Biochemist: The target is uL10, a protein of the large ribosomal subunit, here from a bacterium of the candidate phyla. The binder is a nanobody.

Target sequence: MPKTKAQKAQQIEELAGKLSSSKAAVVAEFSALTMADLDNIRKKARDGQVSFRVVKNTLLTKAAQQAGVKDFDVSKIARQLLMATGDDEIAVSKLVYQFAQGSADRVKVYSGIIDRQVVPIDMIIQLAQLPSREELLAKVVGSLSAPISGFVRALGWPLQGFYNIVKALRESRA

Starting nanobody: QVQLVESGGGLVQPGRSLRLSCAASGYKSPFILMAWYRQAPGKQRELVASILFSGSTDYADSVKGRFTISRDNGKNTVYLQMNSLKPEDTAVYYCNVGYKGYWGQGTQVTVSS

The predicted pose of the binder on its target:
Amino acid sequence: MPKTKAQKAQQIEELAGKLSSSKAAVVAEFSALTMADLDNIRKKARDGQVSFRVVKNTLLTKAAQQAGVKDFDVSKIARQLLMATGDDEIAVSKLVYQFAQGSADRVKVYSGIIDRQVVPIDMIIQLAQLPSREELLAKVVGSLSAPISGFVRALGWPLQGFYNIVKALRESRA
Amino acid sequence: QVQLVESGGGLVQPGRSLRLSCAASGYKSPFILMAWYRQAPGKQRELVASILFSGSTDYADSVKGRFTISRDNGKNTVYLQMNSLKPEDTAVYYCNVGYKGYWGQGTQVTVSS
């Protein structure tokens, strides 16, 4: 059943509120997901203090405009969208990225929004690959006697994917 | 090539303050994670504070309320303001960017009367 004008306005307000109050949001496209798939990620989101919802592209576009998120327009994306939001950008990024990685291309990370600014997908991937905040604080990092390891070529300004390029080169040559 | 230039260490009396800084050069994009670690004599290196590109921070319990990490993304520089220093804070402090990626040479902080 299509939503009424009042119901759409309320959803836009709710989405804009989440975007304004959350440190991070990650948006992904999806297709061919079952209710079991969605229930599974909803459970993981709750366990990780992450808000998760399926969103309509036109309503999210309007909500982002209302929240002051510039350069964010998903109204022309044909696939369905999901959005995860929360105050821990590592946790939000991990939730969506890991879901996408296990989805056989049914889920694809589309965009990230941090502090109401659109960020490159590579930043979301890098955040997802970091240890959790608890792990960072608990771990003792190895020896500091080693020099700065590896040569990293300057790749020009601005390269957000520098880490991923080094990783990809190592994997391609292994 | 990425270079990390640390500064601000020294010898201070207990209760005083120091501000460490670490500037990363040779890489134009901001690092996602920047952090300060420390290693006291005879101990393993430990995380002191970390900060994400977004400004989100985390601190070791031993320094909460006394130390403040901050960063300037335009300068690719991370700072550690260390207030109310204790003899237990004596260590070599290391700048880290890119999580297990690049490390500075370390700067000595000594807190003693």

Where is the site?

Structural biologist: It is mostly helical. The target offers hydrophobic side chains, including Met123, Leu127, Leu130 and Leu136, alongside charged ones such as Glu89 and Arg133. Numbering runs sequentially along each chain, with no antibody scheme. Every structure and binding effect we discuss is computed, not measured. Each round changes the best design so far, the parent.

Biochemist: Would Ser54Ala, in CDR2, count as an affinity-maturing change?

Structural biologist: No, it is predicted to erode affinity severely. Ser54 hydrogen-bonds to the target's Glu89 and, through its backbone, to Lys23. Alanine lacks the hydroxyl that suits a carboxylate, which may be why the variant cannot be placed reliably on the target.

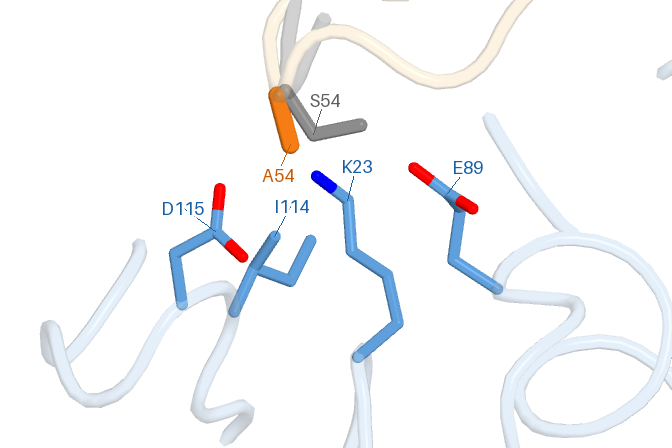
Ser54Ala overlaid on the parent's pose near Lys23 and Glu89, with the old side chain gray, the new one orange and target residues blue. The close-ups each come from a single predicted structure, whose polar contacts are dashed; the text counts only contacts that most of the models share.

Biochemist: Should I order Pro30Arg, in CDR1? Does it bind better or worse than the parent?

Structural biologist: Better; predicted binding improves, and it becomes the parent. Proline only grazes the target's Trp157, and arginine only grazes Met123. The nanobody repositions, and its Tyr37 and Trp103 lose touch with the target's Val141. These contacts don't explain the gain.

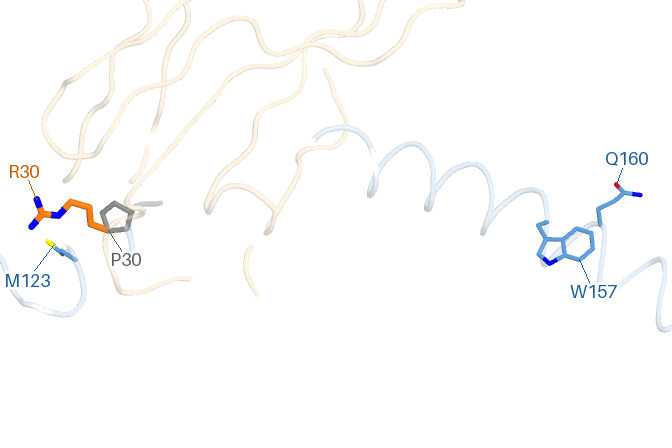
Pro30Arg with the target's Met123, Trp157 and Gln160.

Biochemist: Evaluate Tyr99Asn, in CDR3: better binder, worse or equivalent?

Structural biologist: Equivalent in the prediction, so the parent stays. Tyrosine rests against the target's Leu130, Pro131 and Leu136, and the smaller asparagine gives up Leu136. As the complex adjusts, the binder's Tyr37 regains Val141 and its Trp103 meets Ala146, which may compensate.

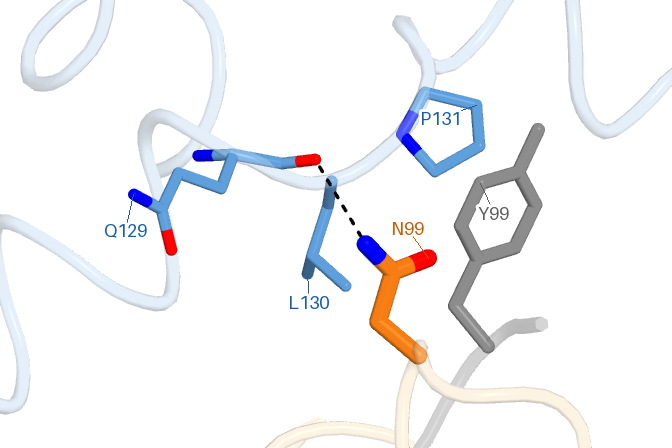
Tyr99Asn by the target's Leu130 and Pro131, with the parent overlaid on the new pose.

Biochemist: What would you expect Ile32Leu, in CDR1, to do to binding strength?

Structural biologist: Probably weaken it a great deal. Ile32 nestles against the target's Met123, Gln126 and Leu127, whereas leucine yields no dependable model of the complex. Both are hydrophobic and equal in size, so I infer that the position of the branch matters.

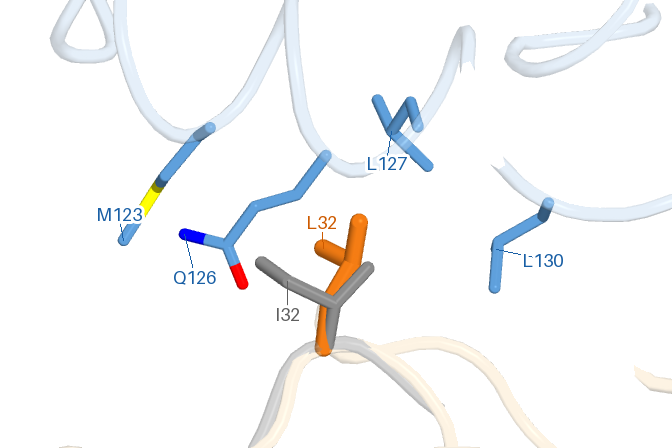
Ile32Leu overlaid on the parent's pose among the target's Met123, Gln126, Leu127 and Leu130.

Biochemist: Is the Phe53Leu variant, in CDR2, a stronger binder?

Structural biologist: No, it is predicted to be far weaker. The phenylalanine ring lies against the target's Ile114, Met123 and Leu127. With leucine, no trustworthy binding arrangement emerges. This hydrophobic patch may need a broad, flat ring.

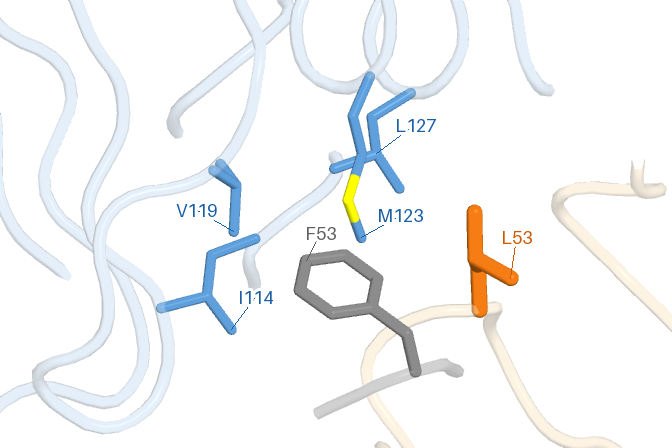
Phe53Leu with the target's Ile114, Val119, Met123 and Leu127.

Biochemist: What verdict would you give Ser56Leu, also in CDR2?

Structural biologist: Unfavourable; computed binding falls sharply. Ser56, like Ser54, hydrogen-bonds to the target's Glu89. Leucine would replace that hydroxyl with greasy bulk beside a charge, a plausible reason why the variant's placement becomes uncertain.

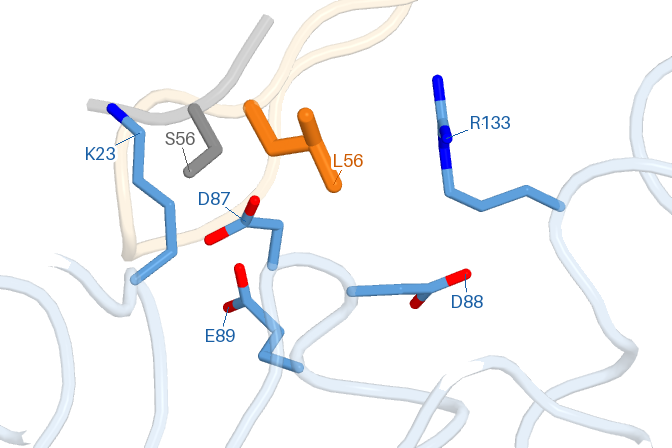
Ser56Leu with the target's Lys23, Asp87, Asp88, Glu89 and Arg133.

Biochemist: Does Gly98Asn, in CDR3, mature affinity?

Structural biologist: Yes, predicted affinity rises greatly, making this the new parent. Glycine has no consistent partner, and asparagine just brushes the target's Gln126 and Leu130. But the nanobody resettles, and its Arg30 now forms a salt bridge with Asp122 and leans on Met123. The benefit may be largely indirect, with asparagine shaping CDR3 in a way that lets CDR1 engage.

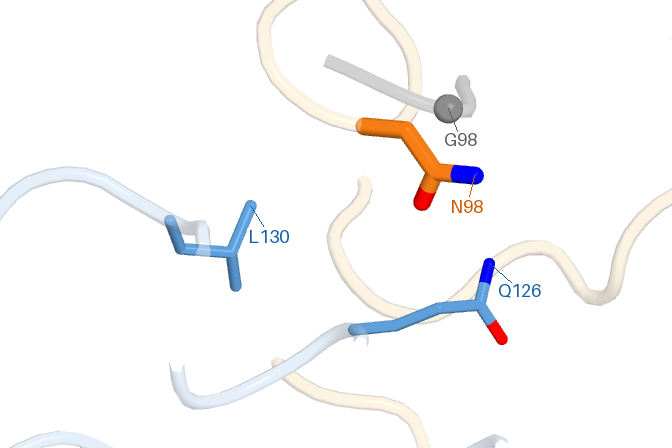
Gly98Asn with the target's Gln126 and Leu130.

Biochemist: If I order Asp58Pro, in CDR2, do I get better or worse binding?

Structural biologist: Worse; modelled binding drops steeply, so we keep the parent. Asp58 sits against the target's Arg133 and forms a salt bridge with it. Proline retains only a glancing contact, and the binder moves. Losing the charge pair is a likely cause, though proline could also distort the backbone.

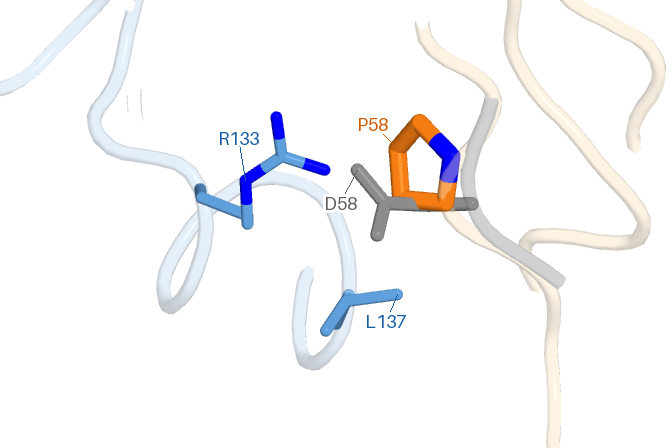
Asp58Pro by the target's Arg133 and Leu137, with the parent overlaid on the new pose.

Biochemist: How does Gly101Asp, in CDR3, compare: better, worse or equivalent?

Structural biologist: Equivalent, by prediction, and it isn't kept. Neither residue engages the target consistently. The binder's Arg45 gains a backbone-to-backbone hydrogen bond with the target's Val141 as the orientation changes, without evident benefit.

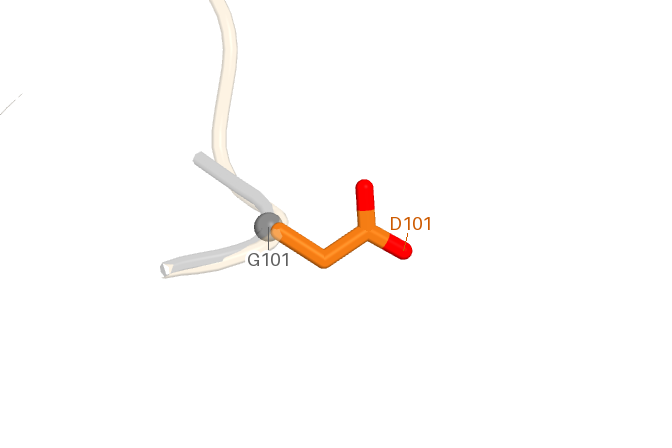
Gly101Asp with the parent overlaid on the new pose and no target residue close enough to draw.

Biochemist: What do you expect from Tyr59Asp, in CDR2, if anything?

Structural biologist: Probably nothing, so the parent stands. Tyrosine and aspartate both merely skim the target's Leu137, although the binder's placement changes. Swapping a ring for a charge to so little predicted effect suggests a peripheral position.

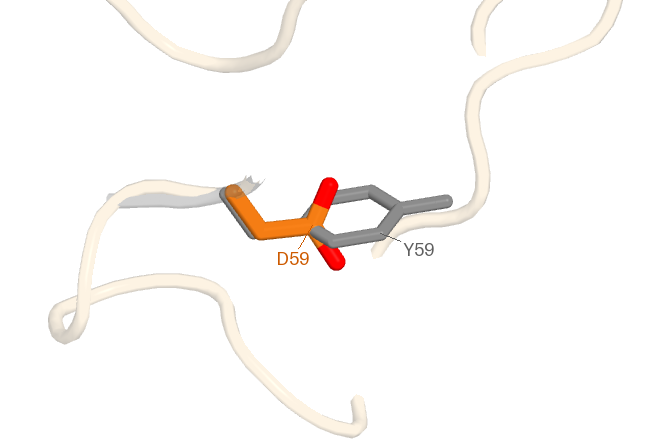
Tyr59Asp with the parent overlaid on the new pose and no target residue close enough to draw.

Biochemist: Does Phe53Tyr make a stronger binder?

Structural biologist: Yes, it is predicted to be stronger, and it becomes the parent. Tyrosine keeps the target's Met123 but lets go of Ile114 and Leu127. In the adjusted complex, the binder's Arg30 gains side-chain and backbone hydrogen bonds to Gln126, and its Ile32 reaches Leu130. Given the leucine result, I infer that the ring matters, and that the added hydroxyl favours a position that seats CDR1 better.

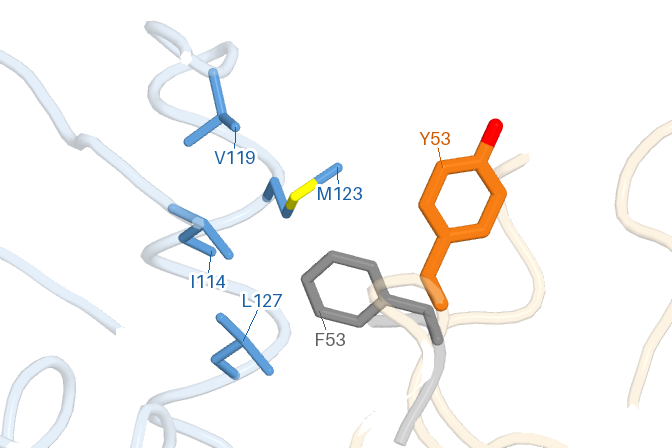
Phe53Tyr with the target's Ile114, Val119, Met123 and Leu127.

Biochemist: And your verdict on Gly101Tyr?

Structural biologist: Unfavourable; predicted binding goes down a long way. In this parent, glycine lightly touches the target's Pro158. Tyrosine finds no lasting partner, and the nanobody reorients. The contacts don't account for so large a drop. Aspartate was tolerated in an earlier parent, so perhaps the loop cannot accommodate a bulky ring.

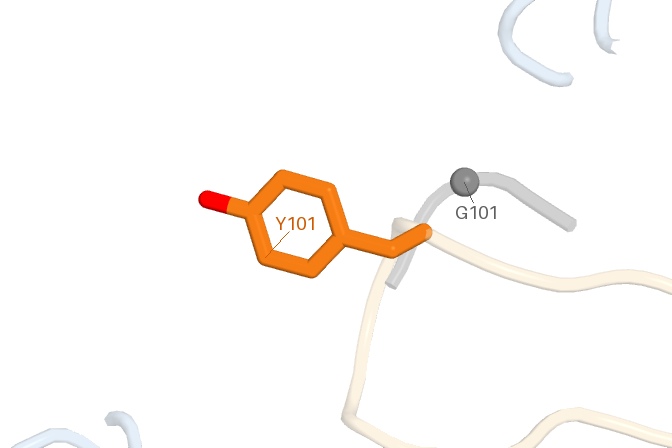
Gly101Tyr with the parent overlaid on the new pose and no target residue close enough to draw.

Biochemist: Would you call Leu33Thr, in CDR1, affinity-maturing?

Structural biologist: No, it erodes computed affinity badly. Leu33 fits against the target's Leu130 and Leu136, and the threonine variant has no convincing docked position. Being shorter and partly polar, threonine is presumably a poor match for those leucines.

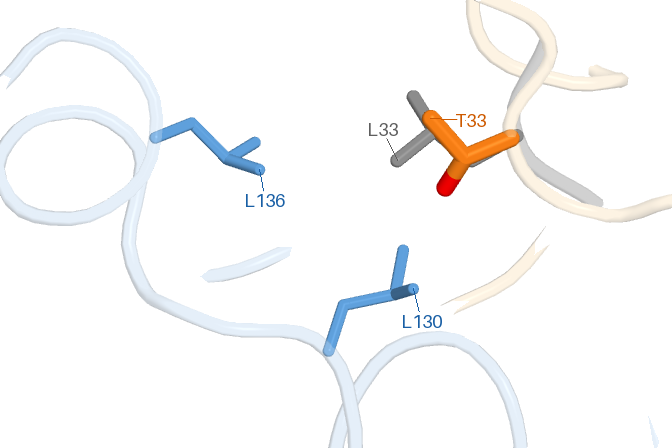
Leu33Thr overlaid on the parent's pose by the target's Leu130 and Leu136.

Biochemist: Suppose I order Arg30Pro, restoring the original residue. Better or worse?

Structural biologist: Worse; predicted binding drops heavily. Arg30 now pairs with the target's Asp122, lies along Met123 and hydrogen-bonds to Gln126. Proline maintains none of this. The binder's Ile32 also slips off Leu130, and a new hydrogen bond from its Asn98 to Gln126 doesn't make up the loss. Arginine's reach and charge appear to have become central, so it stays.

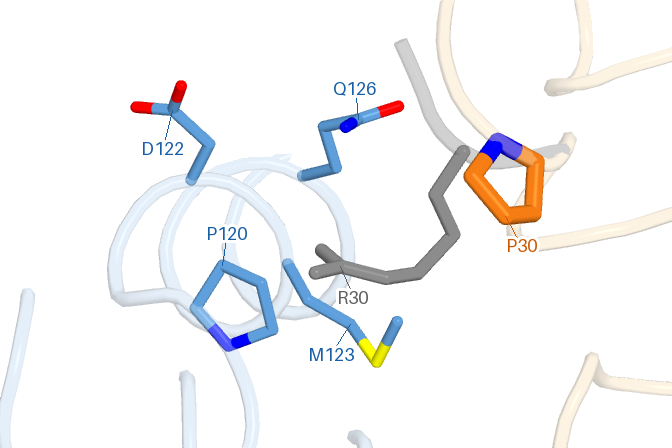
Arg30Pro with the target's Pro120, Asp122, Met123 and Gln126.

Biochemist: Evaluate Tyr99Ala: better, worse or equivalent?

Structural biologist: Equivalent in the model, and the parent is retained. Tyrosine contacts the target's Pro131 and Leu136, while alanine keeps only Pro131 as the binder readjusts. Together with the asparagine result, this suggests the ring contributes little despite sitting in the interface.

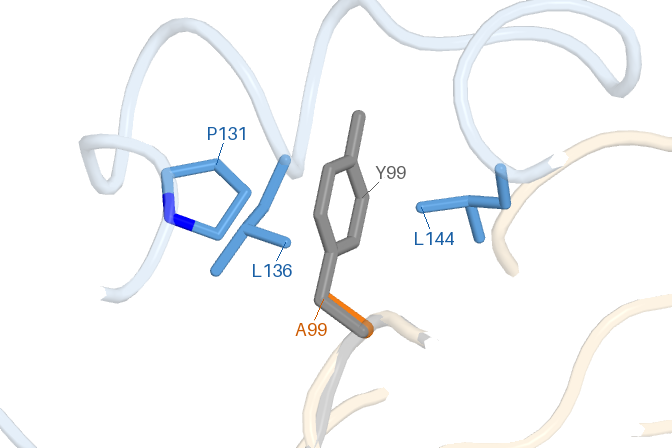
Tyr99Ala by the target's Pro131, Leu136 and Leu144, with the parent overlaid on the new pose.

Biochemist: Which design comes out best overall?

Structural biologist: The one carrying Pro30Arg, Gly98Asn and Phe53Tyr. It is predicted to bind far better than the start, with a confidently modelled interface.

Final nanobody: QVQLVESGGGLVQPGRSLRLSCAASGYKSRFILMAWYRQAPGKQRELVASILYSGSTDYADSVKGRFTISRDNGKNTVYLQMNSLKPEDTAVYYCNVNYKGYWGQGTQVTVSS

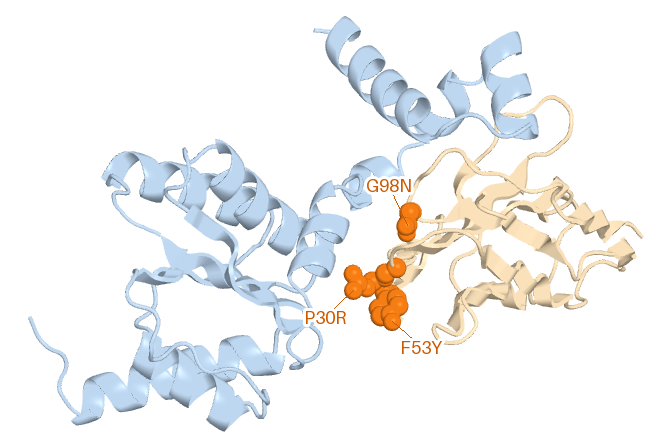
The whole final complex, with the target pale blue, the binder pale orange and side chains that differ from the start as orange spheres.

Biochemist: So what does this target want from a binder?

Structural biologist: The predictions favour a closely fitted hydrophobic centre, supplied by CDR1 and CDR2. That means isoleucine at binder position 32, against the target's Met123, Gln126, Leu127 and Leu130; leucine at 33, against Leu130 and Leu136; and an aromatic ring at 53, preferably tyrosine, against Met123. The binder's Tyr37, Leu47 and Leu52 add contacts, but their importance is untested.

Around that centre, they favour matched polar partners: arginine at 30 for the target's Asp122 and Gln126, serines at 54 and 56 for Glu89, and aspartate at 58 for Arg133. Asparagine at 98 seems to help mainly by positioning the binder. Positions 59 and 99 tolerate the changes tried.

The predictions argue against removing those hydroxyls or charges, putting a bulky ring at 101, or shrinking or reshaping the central hydrophobic side chains, even by a change as modest as isoleucine to leucine.